Biochemist: The target's only cysteine sits in this site, on a helix lined with leucines and polar residues. The protein is a chorismate mutase from Burkholderiaceae, possibly just one domain, with the sequence: MPSPNEIHDNLDDRDRKLLADALGALLRERSCALQIASDVAAVKGERGPTVTDFGLPDILRLSRMLSQSEERVLDQSSSNFRADVPI

The starting design, a 93-residue minibinder, is: SSSDEEFEEFVMENFKILARMYKERLEEIVELASKSGGSEQAIRILEAMNKKFKEIAKAFRSAPVSEEVKEEIRRYEEEFSRLINEAIERLRS

In silico complex, binder last:
């Protein structure tokens, strides 16, 4: 009955904040790991890893999706003024 | 919209933290080179660090954020490049 997208639509504010904090922590940890790996590669004269190898674009994409699921909930709870019922 | 503002705050907050961490790493590398005299290796690391920071900044600017946020990220990128170039010139002198 519930669609896969209802998981995102049914998150309360506490859970959304926890997930956002987790994505931020992951983004920072992966960026630090990327820098360390790049320093090591530079010392060895090798090509370092890319931002994609460490998933930075994917983390940013997921963070945006999390924010958009909050907007859908707010739109349905307060008014359809801004959105035609998109689904 | 509220979700756009929330995402933009997420992007900028995390980018600012990363920029500070990169600046601190830059300072550590310069300090070590000053003590050890390993200037050529330090220069290679600083050049690689600047290139990587630009790649990270581009990844953040490729997110769906406002032009204002993209411009702020560019300012951090330009400042970091300036610091890197100054450090390299000092190590070469």
């Amino acid at each position: 009955m519930p669609s896969p997208n209802e998981i995102h639509d049914n998150l309360d504010d506490r859970d959304r904040k926890l997930l956002a904090d987790a994505l931020g922590a992951l983004l920072r940890e992966r960026s630090c790991a990327l820098q360390i790996a790049s320093d090591v590669a530079a010392v060895k004269g090798e090509r370092g890893p890319t931002v994609t190898d460490f998933g930075l674009p994917d983390i940013l994409r997921l963070s945006r999706m999390l924010s958009q699921s909050e907007e859908r909930v707010l739109d349905q709870s307060s008014s359809n003024f801004r959105a035609d019922v998109p689904i | 919209s509220s979700s756009d503002e929330e995402f933009e705050e997420f992007v900028m907050e995390n980018f600012k933290i990363l920029a500070r961490m990169y600046k601190e790493r830059l300072e550590e590398i310069v300090e070590l080179a000053s003590k050890s005299g390993g200037s050529e290796q330090a220069i290679r690391i600083l050049e690689a660090m600047n290139k990587k920071f630009k790649e990270i900044a581009k990844a953040f600017r490729s997110a769906p954020v406002s032009e204002e946020v993209k411009e702020e990220i560019r300012r951090y990128e330009e400042e970091f490049s300036r610091l890197i170039n100054e450090a390299i010139e000092r190590l070469r002198s």

How does it sit?

Structural biologist: Two binder helices lie against a mostly helical surface, with the binder's Met21 touching that cysteine, Cys32. All structures and binding outcomes here are computer predictions rather than measurements. Each mutant is built from the running best and compared with it.

Biochemist: What does R25H do?

Structural biologist: Predicted affinity increases, making this the running best. In helix 1, Arg25 forms a salt bridge with the target's Asp39. Histidine hydrogen-bonds to Asp39 instead and rests against both it and Gln35, while the binder's Gln41 gains contact with the target's Val43. A compact ring may fit here more snugly than a long, flexible chain.

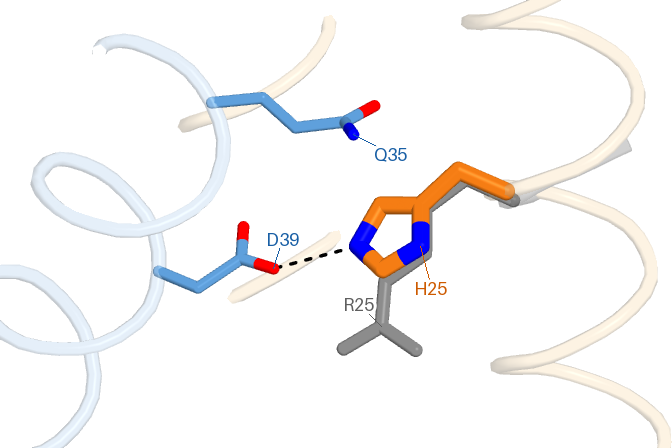
R25H beside the target's Gln35 and Asp39, with the old side chain gray, the new one orange and target residues blue. Throughout, dashed lines are the polar contacts of just the one model drawn; a bond that most other predictions lack is treated as absent in the text.

Biochemist: And V11Q?

Structural biologist: The predicted effect is strongly negative. Val11 grazes the target's Leu60, and glutamine grazes Ser63 too. Neighboring contacts rearrange, with the binder's Phe10 losing the target's Leu23 and Gly24 and gaining Ala20. The longer, polar side chain may unsettle this hydrophobic patch.

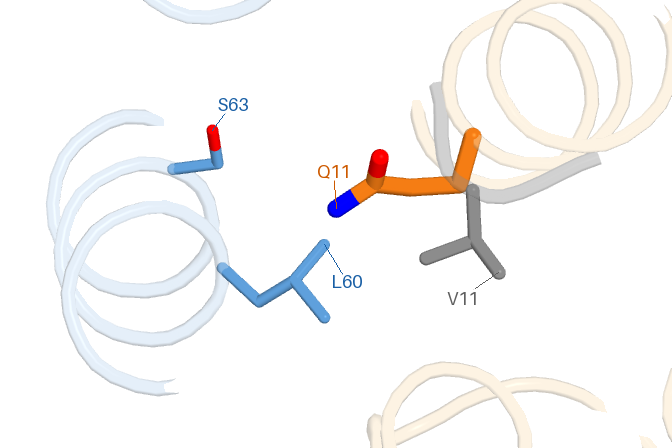
V11Q with the target's Leu60 and Ser63.

Biochemist: What about P64N?

Structural biologist: Predicted affinity is about the same, so proline stays. Either residue in this binder loop leans against the target's Arg64, suggesting that the contact doesn't need proline's ring.

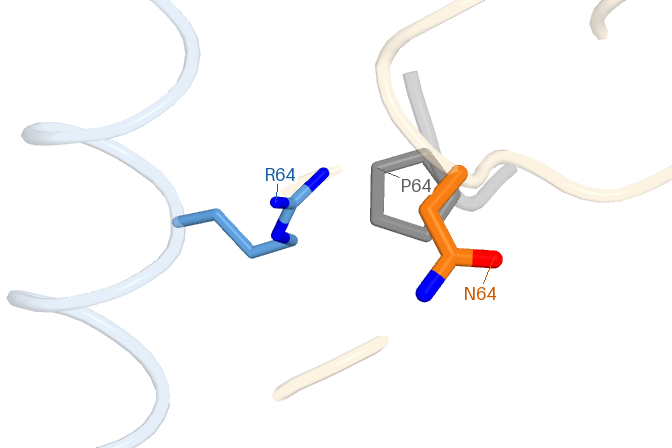
P64N with the target's Arg64.

Biochemist: How does F7A fare?

Structural biologist: It is far less likely to bind, by the model. Phe7, early in helix 1, lies against the target's Ser63 and Arg64. With alanine, the binder cannot be placed reliably, probably because a methyl group cannot replace the ring's broad surface.

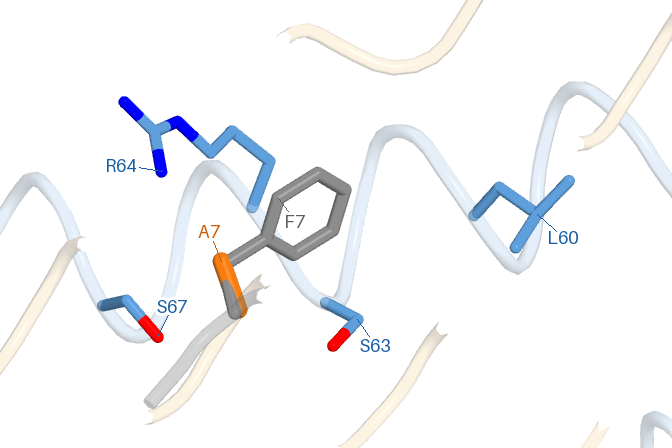
F7A with the target's Leu60, Ser63, Arg64 and Ser67.

Biochemist: And S3G/Y22W?

Structural biologist: The predicted effect is positive, and both changes join His25 in the running best. Ser3 touches the target's Ser67 and hydrogen-bonds to Glu71, whereas glycine only skims that area. Trp22 keeps tyrosine's contact with the target's Gln35 and adds a hydrogen bond to Ser31. That bond is a plausible benefit, but neither change is tested alone.

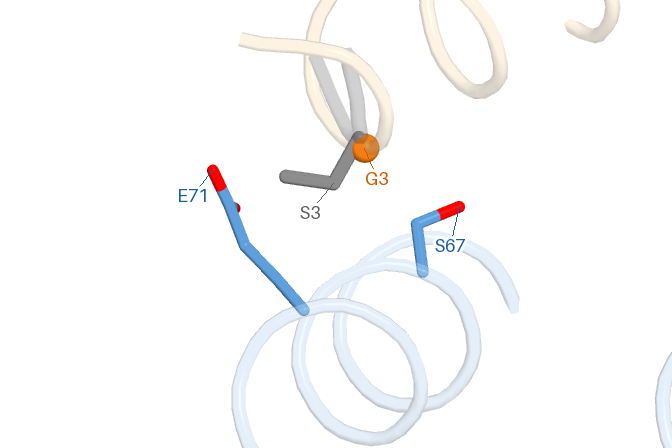
S3G with the target's Ser67 and Glu71.

Biochemist: What happens with I29P/A48Y?

Structural biologist: Predicted affinity decreases. Ile29 brushes the target's Asp39, while proline makes no consistent contact. In helix 2, Ala48 lightly touches the target's Ser38 and Ala42; tyrosine presses against Ala42 and hydrogen-bonds to the Glu46 backbone. Proline may disrupt helix 1 enough to outweigh that, though either change could be responsible.

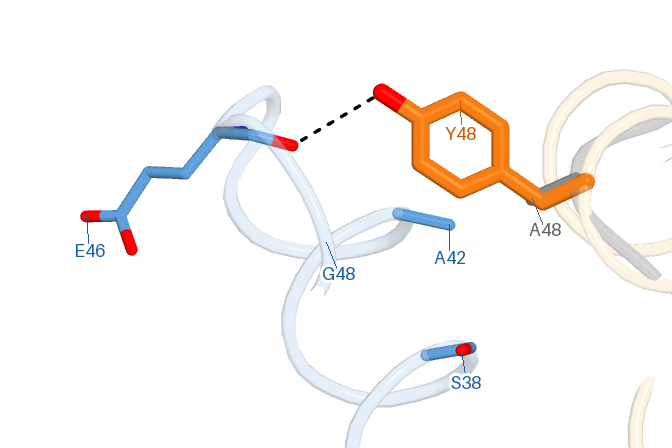
A48Y with the target's Ser38, Ala42, Glu46 and Gly48.

Biochemist: What about N14T/M21L?

Structural biologist: Predicted affinity decreases sharply. Asn14 touches the target's Leu27 and hydrogen-bonds to Arg28, while Met21 meets Cys32. The mutant has no dependable placement. Both replacements are branched and might reach their partners less well, but their effects can't be separated.

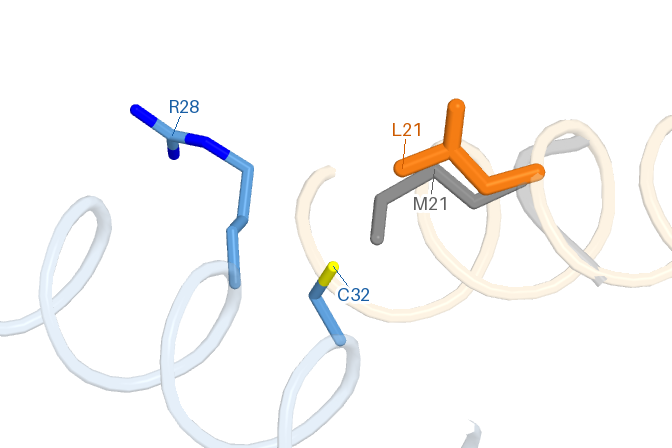
M21L, laid onto the earlier design's pose, with the target's Arg28 and Cys32.

Biochemist: And F60Y?

Structural biologist: By the model, binding becomes much less likely. Phe60, in helix 2, sits against the target's Leu27 and Leu60. Tyrosine keeps both contacts, but the binder's Trp22 loses its hydrogen bond to the target's Ser31, and its Leu18 loses contact with Arg28. A hydroxyl may be hard to accommodate between leucines.

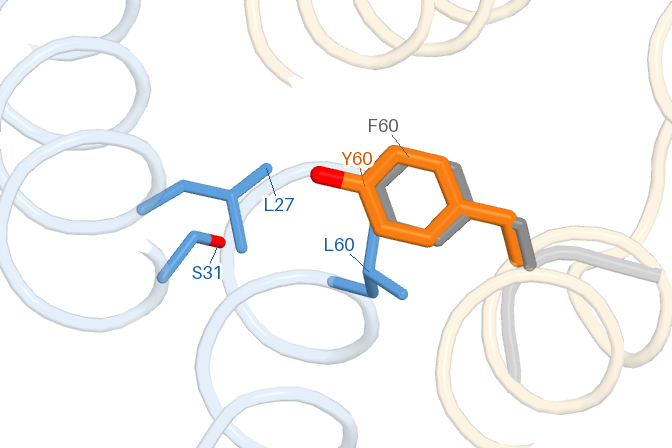
F60Y with the target's Leu27, Ser31 and Leu60.

Biochemist: How does F10H/I29M do?

Structural biologist: It has a large negative predicted effect, and the binder's position becomes uncertain. Phe10 covers the target's Leu23, Gly24, Leu27 and Ser63, whereas Ile29 only brushes Asp39. I suspect the smaller, polar ring at position 10, although methionine could contribute.

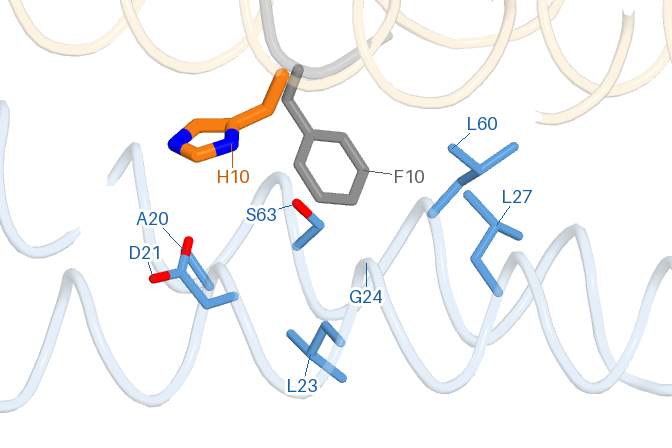
F10H with the target's Ala20, Leu23, Gly24, Leu27, Leu60 and Ser63.

Biochemist: What does N14H/F60L give?

Structural biologist: A steep decrease in predicted affinity. Asn14 and Phe60 both touch the target's Leu27, and replacing them leaves no trustworthy arrangement. Leucine might underfill the space beside the target's leucines, or histidine might disturb the bond to Arg28.

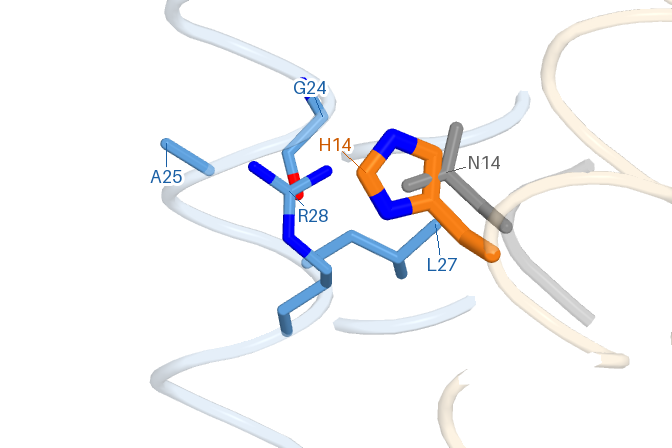
N14H, laid onto the earlier design's pose, with the target's Gly24, Leu27 and Arg28.

Biochemist: And D4K/N14H?

Structural biologist: Predicted affinity hardly moves, so neither is kept. Asp4 forms a salt bridge with the target's Arg64 but lies near the like-charged Glu71; lysine only skims both. His14 preserves asparagine's Leu27 contact and Arg28 hydrogen bond, and also reaches the target's Gly24. Its being tolerated here points toward F60L as the previous mutant's problem.

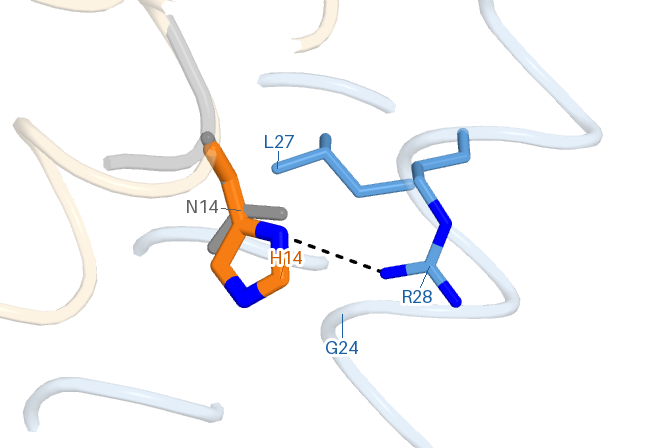
N14H with the target's Gly24, Leu27 and Arg28.

Biochemist: What about E55I?

Structural biologist: This mutant is much less likely to bind, by the model. Glu55, in helix 2, grazes the target's Thr50 and Val51, and isoleucine makes firmer contact with Val51. That looks favorable, so the contacts don't explain the result.

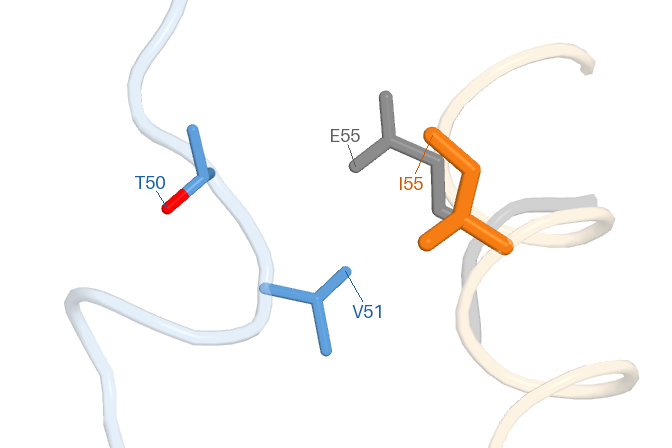
E55I with the target's Thr50 and Val51.

Biochemist: And K52W/A59W?

Structural biologist: The predicted effect is heavily negative. Lys52 lays its chain against the target's Leu34 and hydrogen-bonds to the Pro49 backbone, while Ala59 just reaches Val51 and Leu60. With two tryptophans, no convincing complex emerges. Crowding at either position, or losing lysine's bond, could explain it.

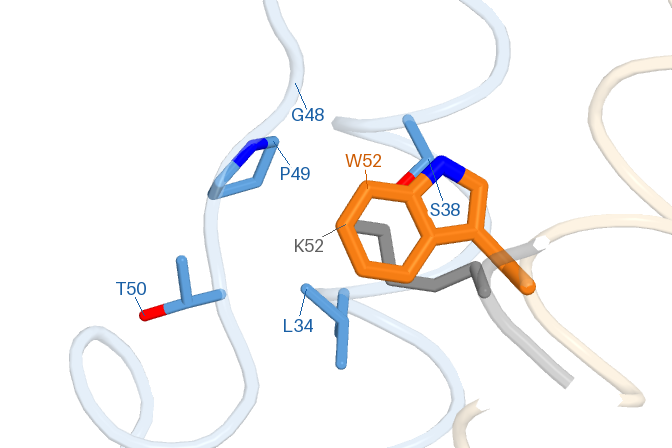
K52W with the target's Leu34, Ser38, Gly48, Pro49 and Thr50.

Biochemist: How does F7Y/F10Y fare?

Structural biologist: The predicted effect is roughly neutral, and the phenylalanines stay. Tyr7 retains the target's Ser63 and Arg64 and hydrogen-bonds to the Leu60 backbone. Tyr10 trades phenylalanine's contacts with Leu23 and Leu27 for Ala20, and hydrogen-bonds to Ser63 and the Ala20 and Gly24 backbones. The new bonds may merely repay lost hydrophobic contact and the cost of burying hydroxyls.

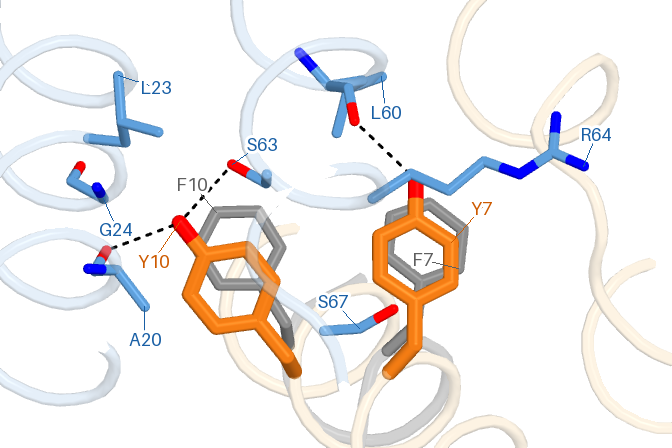
F7Y/F10Y with the target's Ala20, Leu23, Gly24, Leu60, Ser63 and Arg64.

Biochemist: What happens with F10M?

Structural biologist: Predicted affinity decreases. Of phenylalanine's target partners, methionine keeps only Ser63. The binder's Asn14 and Leu18 also lose contact with the target's Leu27 and Arg28, respectively. Hydrophobicity alone seems insufficient without a broad ring.

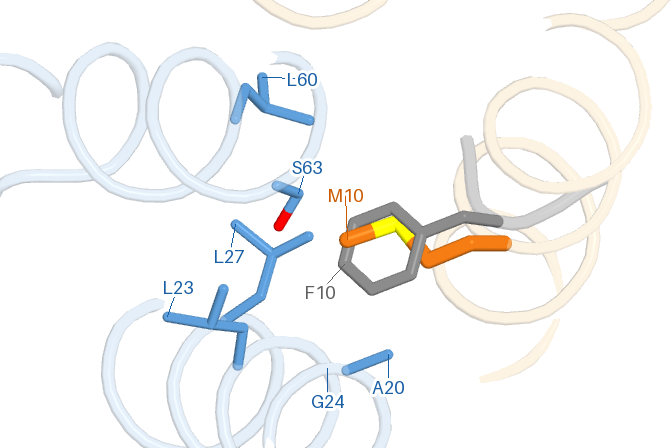
F10M with the target's Leu23, Gly24, Leu27 and Ser63.

Biochemist: And E6D?

Structural biologist: Predicted affinity is essentially unchanged, so glutamate remains. Both acids sit near the target's Glu70, and shortening the side chain presumably leaves any repulsion in place.

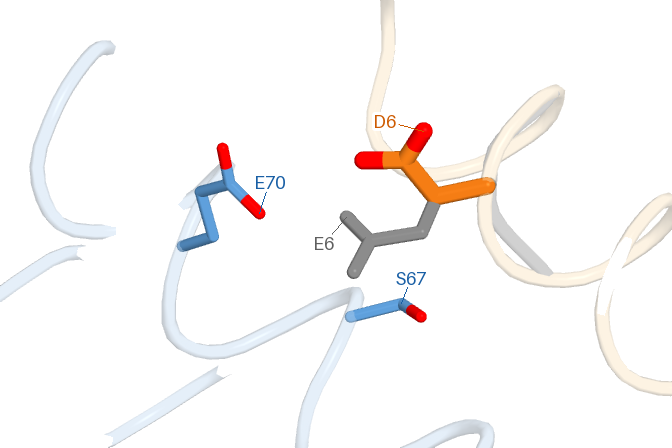
E6D with the target's Ser67 and Glu70.

Biochemist: What about F7L/F60H?

Structural biologist: The model makes binding far less likely. Leu7 keeps the target's Arg64 but loses Ser63, and His60 keeps the target's Leu60 but loses Leu27. The binder shifts, and its Lys52 comes away from the target's Leu34. Both smaller side chains may fill their spaces poorly, though their shares of the loss are unknown.

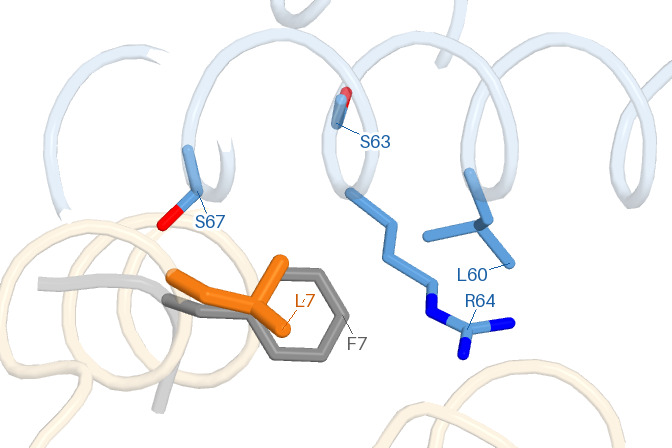
F7L with the target's Leu60, Ser63, Arg64 and Ser67.

Biochemist: And D4V?

Structural biologist: It makes no clear difference to predicted affinity and isn't kept. Valine gives up aspartate's salt bridge to the target's Arg64, removes the like charge near Glu71, and hydrogen-bonds to Glu71 through its own backbone. Those effects may cancel.

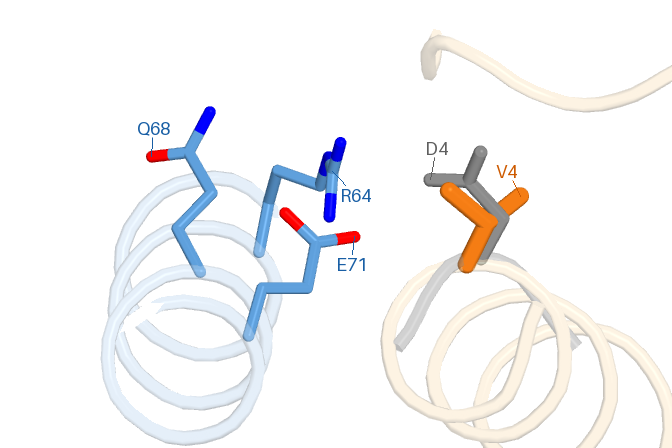
D4V with the target's Arg64, Gln68 and Glu71.

Biochemist: Which design comes out best overall?

Structural biologist: S3G/Y22W/R25H, which has a confidently modelled interface and is far more likely to bind than the start, by the model. Its sequence is: SSGDEEFEEFVMENFKILARMWKEHLEEIVELASKSGGSEQAIRILEAMNKKFKEIAKAFRSAPVSEEVKEEIRRYEEEFSRLINEAIERLRS

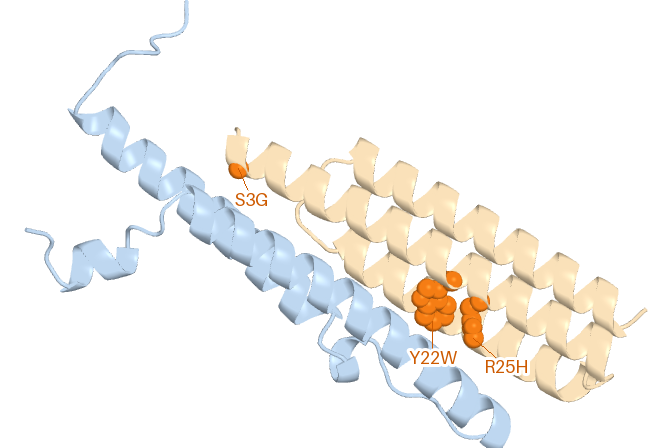
The whole final complex, with the target pale blue, the binder pale orange and side chains that differ from the start as orange spheres.

Biochemist: So what does this target want from a binder?

Structural biologist: The predictions favor large aromatic rings at binder positions 7, 10 and 60, against the target's Leu23, Leu27, Leu60, Ser63 and Arg64. Tyrosine is tolerated at 7 and 10 together, but 60 favors phenylalanine. Further along, they favor histidine at 25 against the target's Gln35 and Asp39, and tryptophan at 22 reaching Ser31, at least alongside Gly3.

Binder position 14 appears to suit asparagine or histidine, bonding to the target's Arg28. The binder's Met21, against Cys32, and Lys52, against Leu34 and the Pro49 backbone, seem worth keeping, though neither is changed alone. Binder positions 4, 6 and 64 accept the replacements tried.

The predictions argue against shrinking the three aromatic anchors, placing glutamine at 11 or isoleucine at 55, and, less certainly, putting proline in helix 1 or tryptophans at 52 and 59.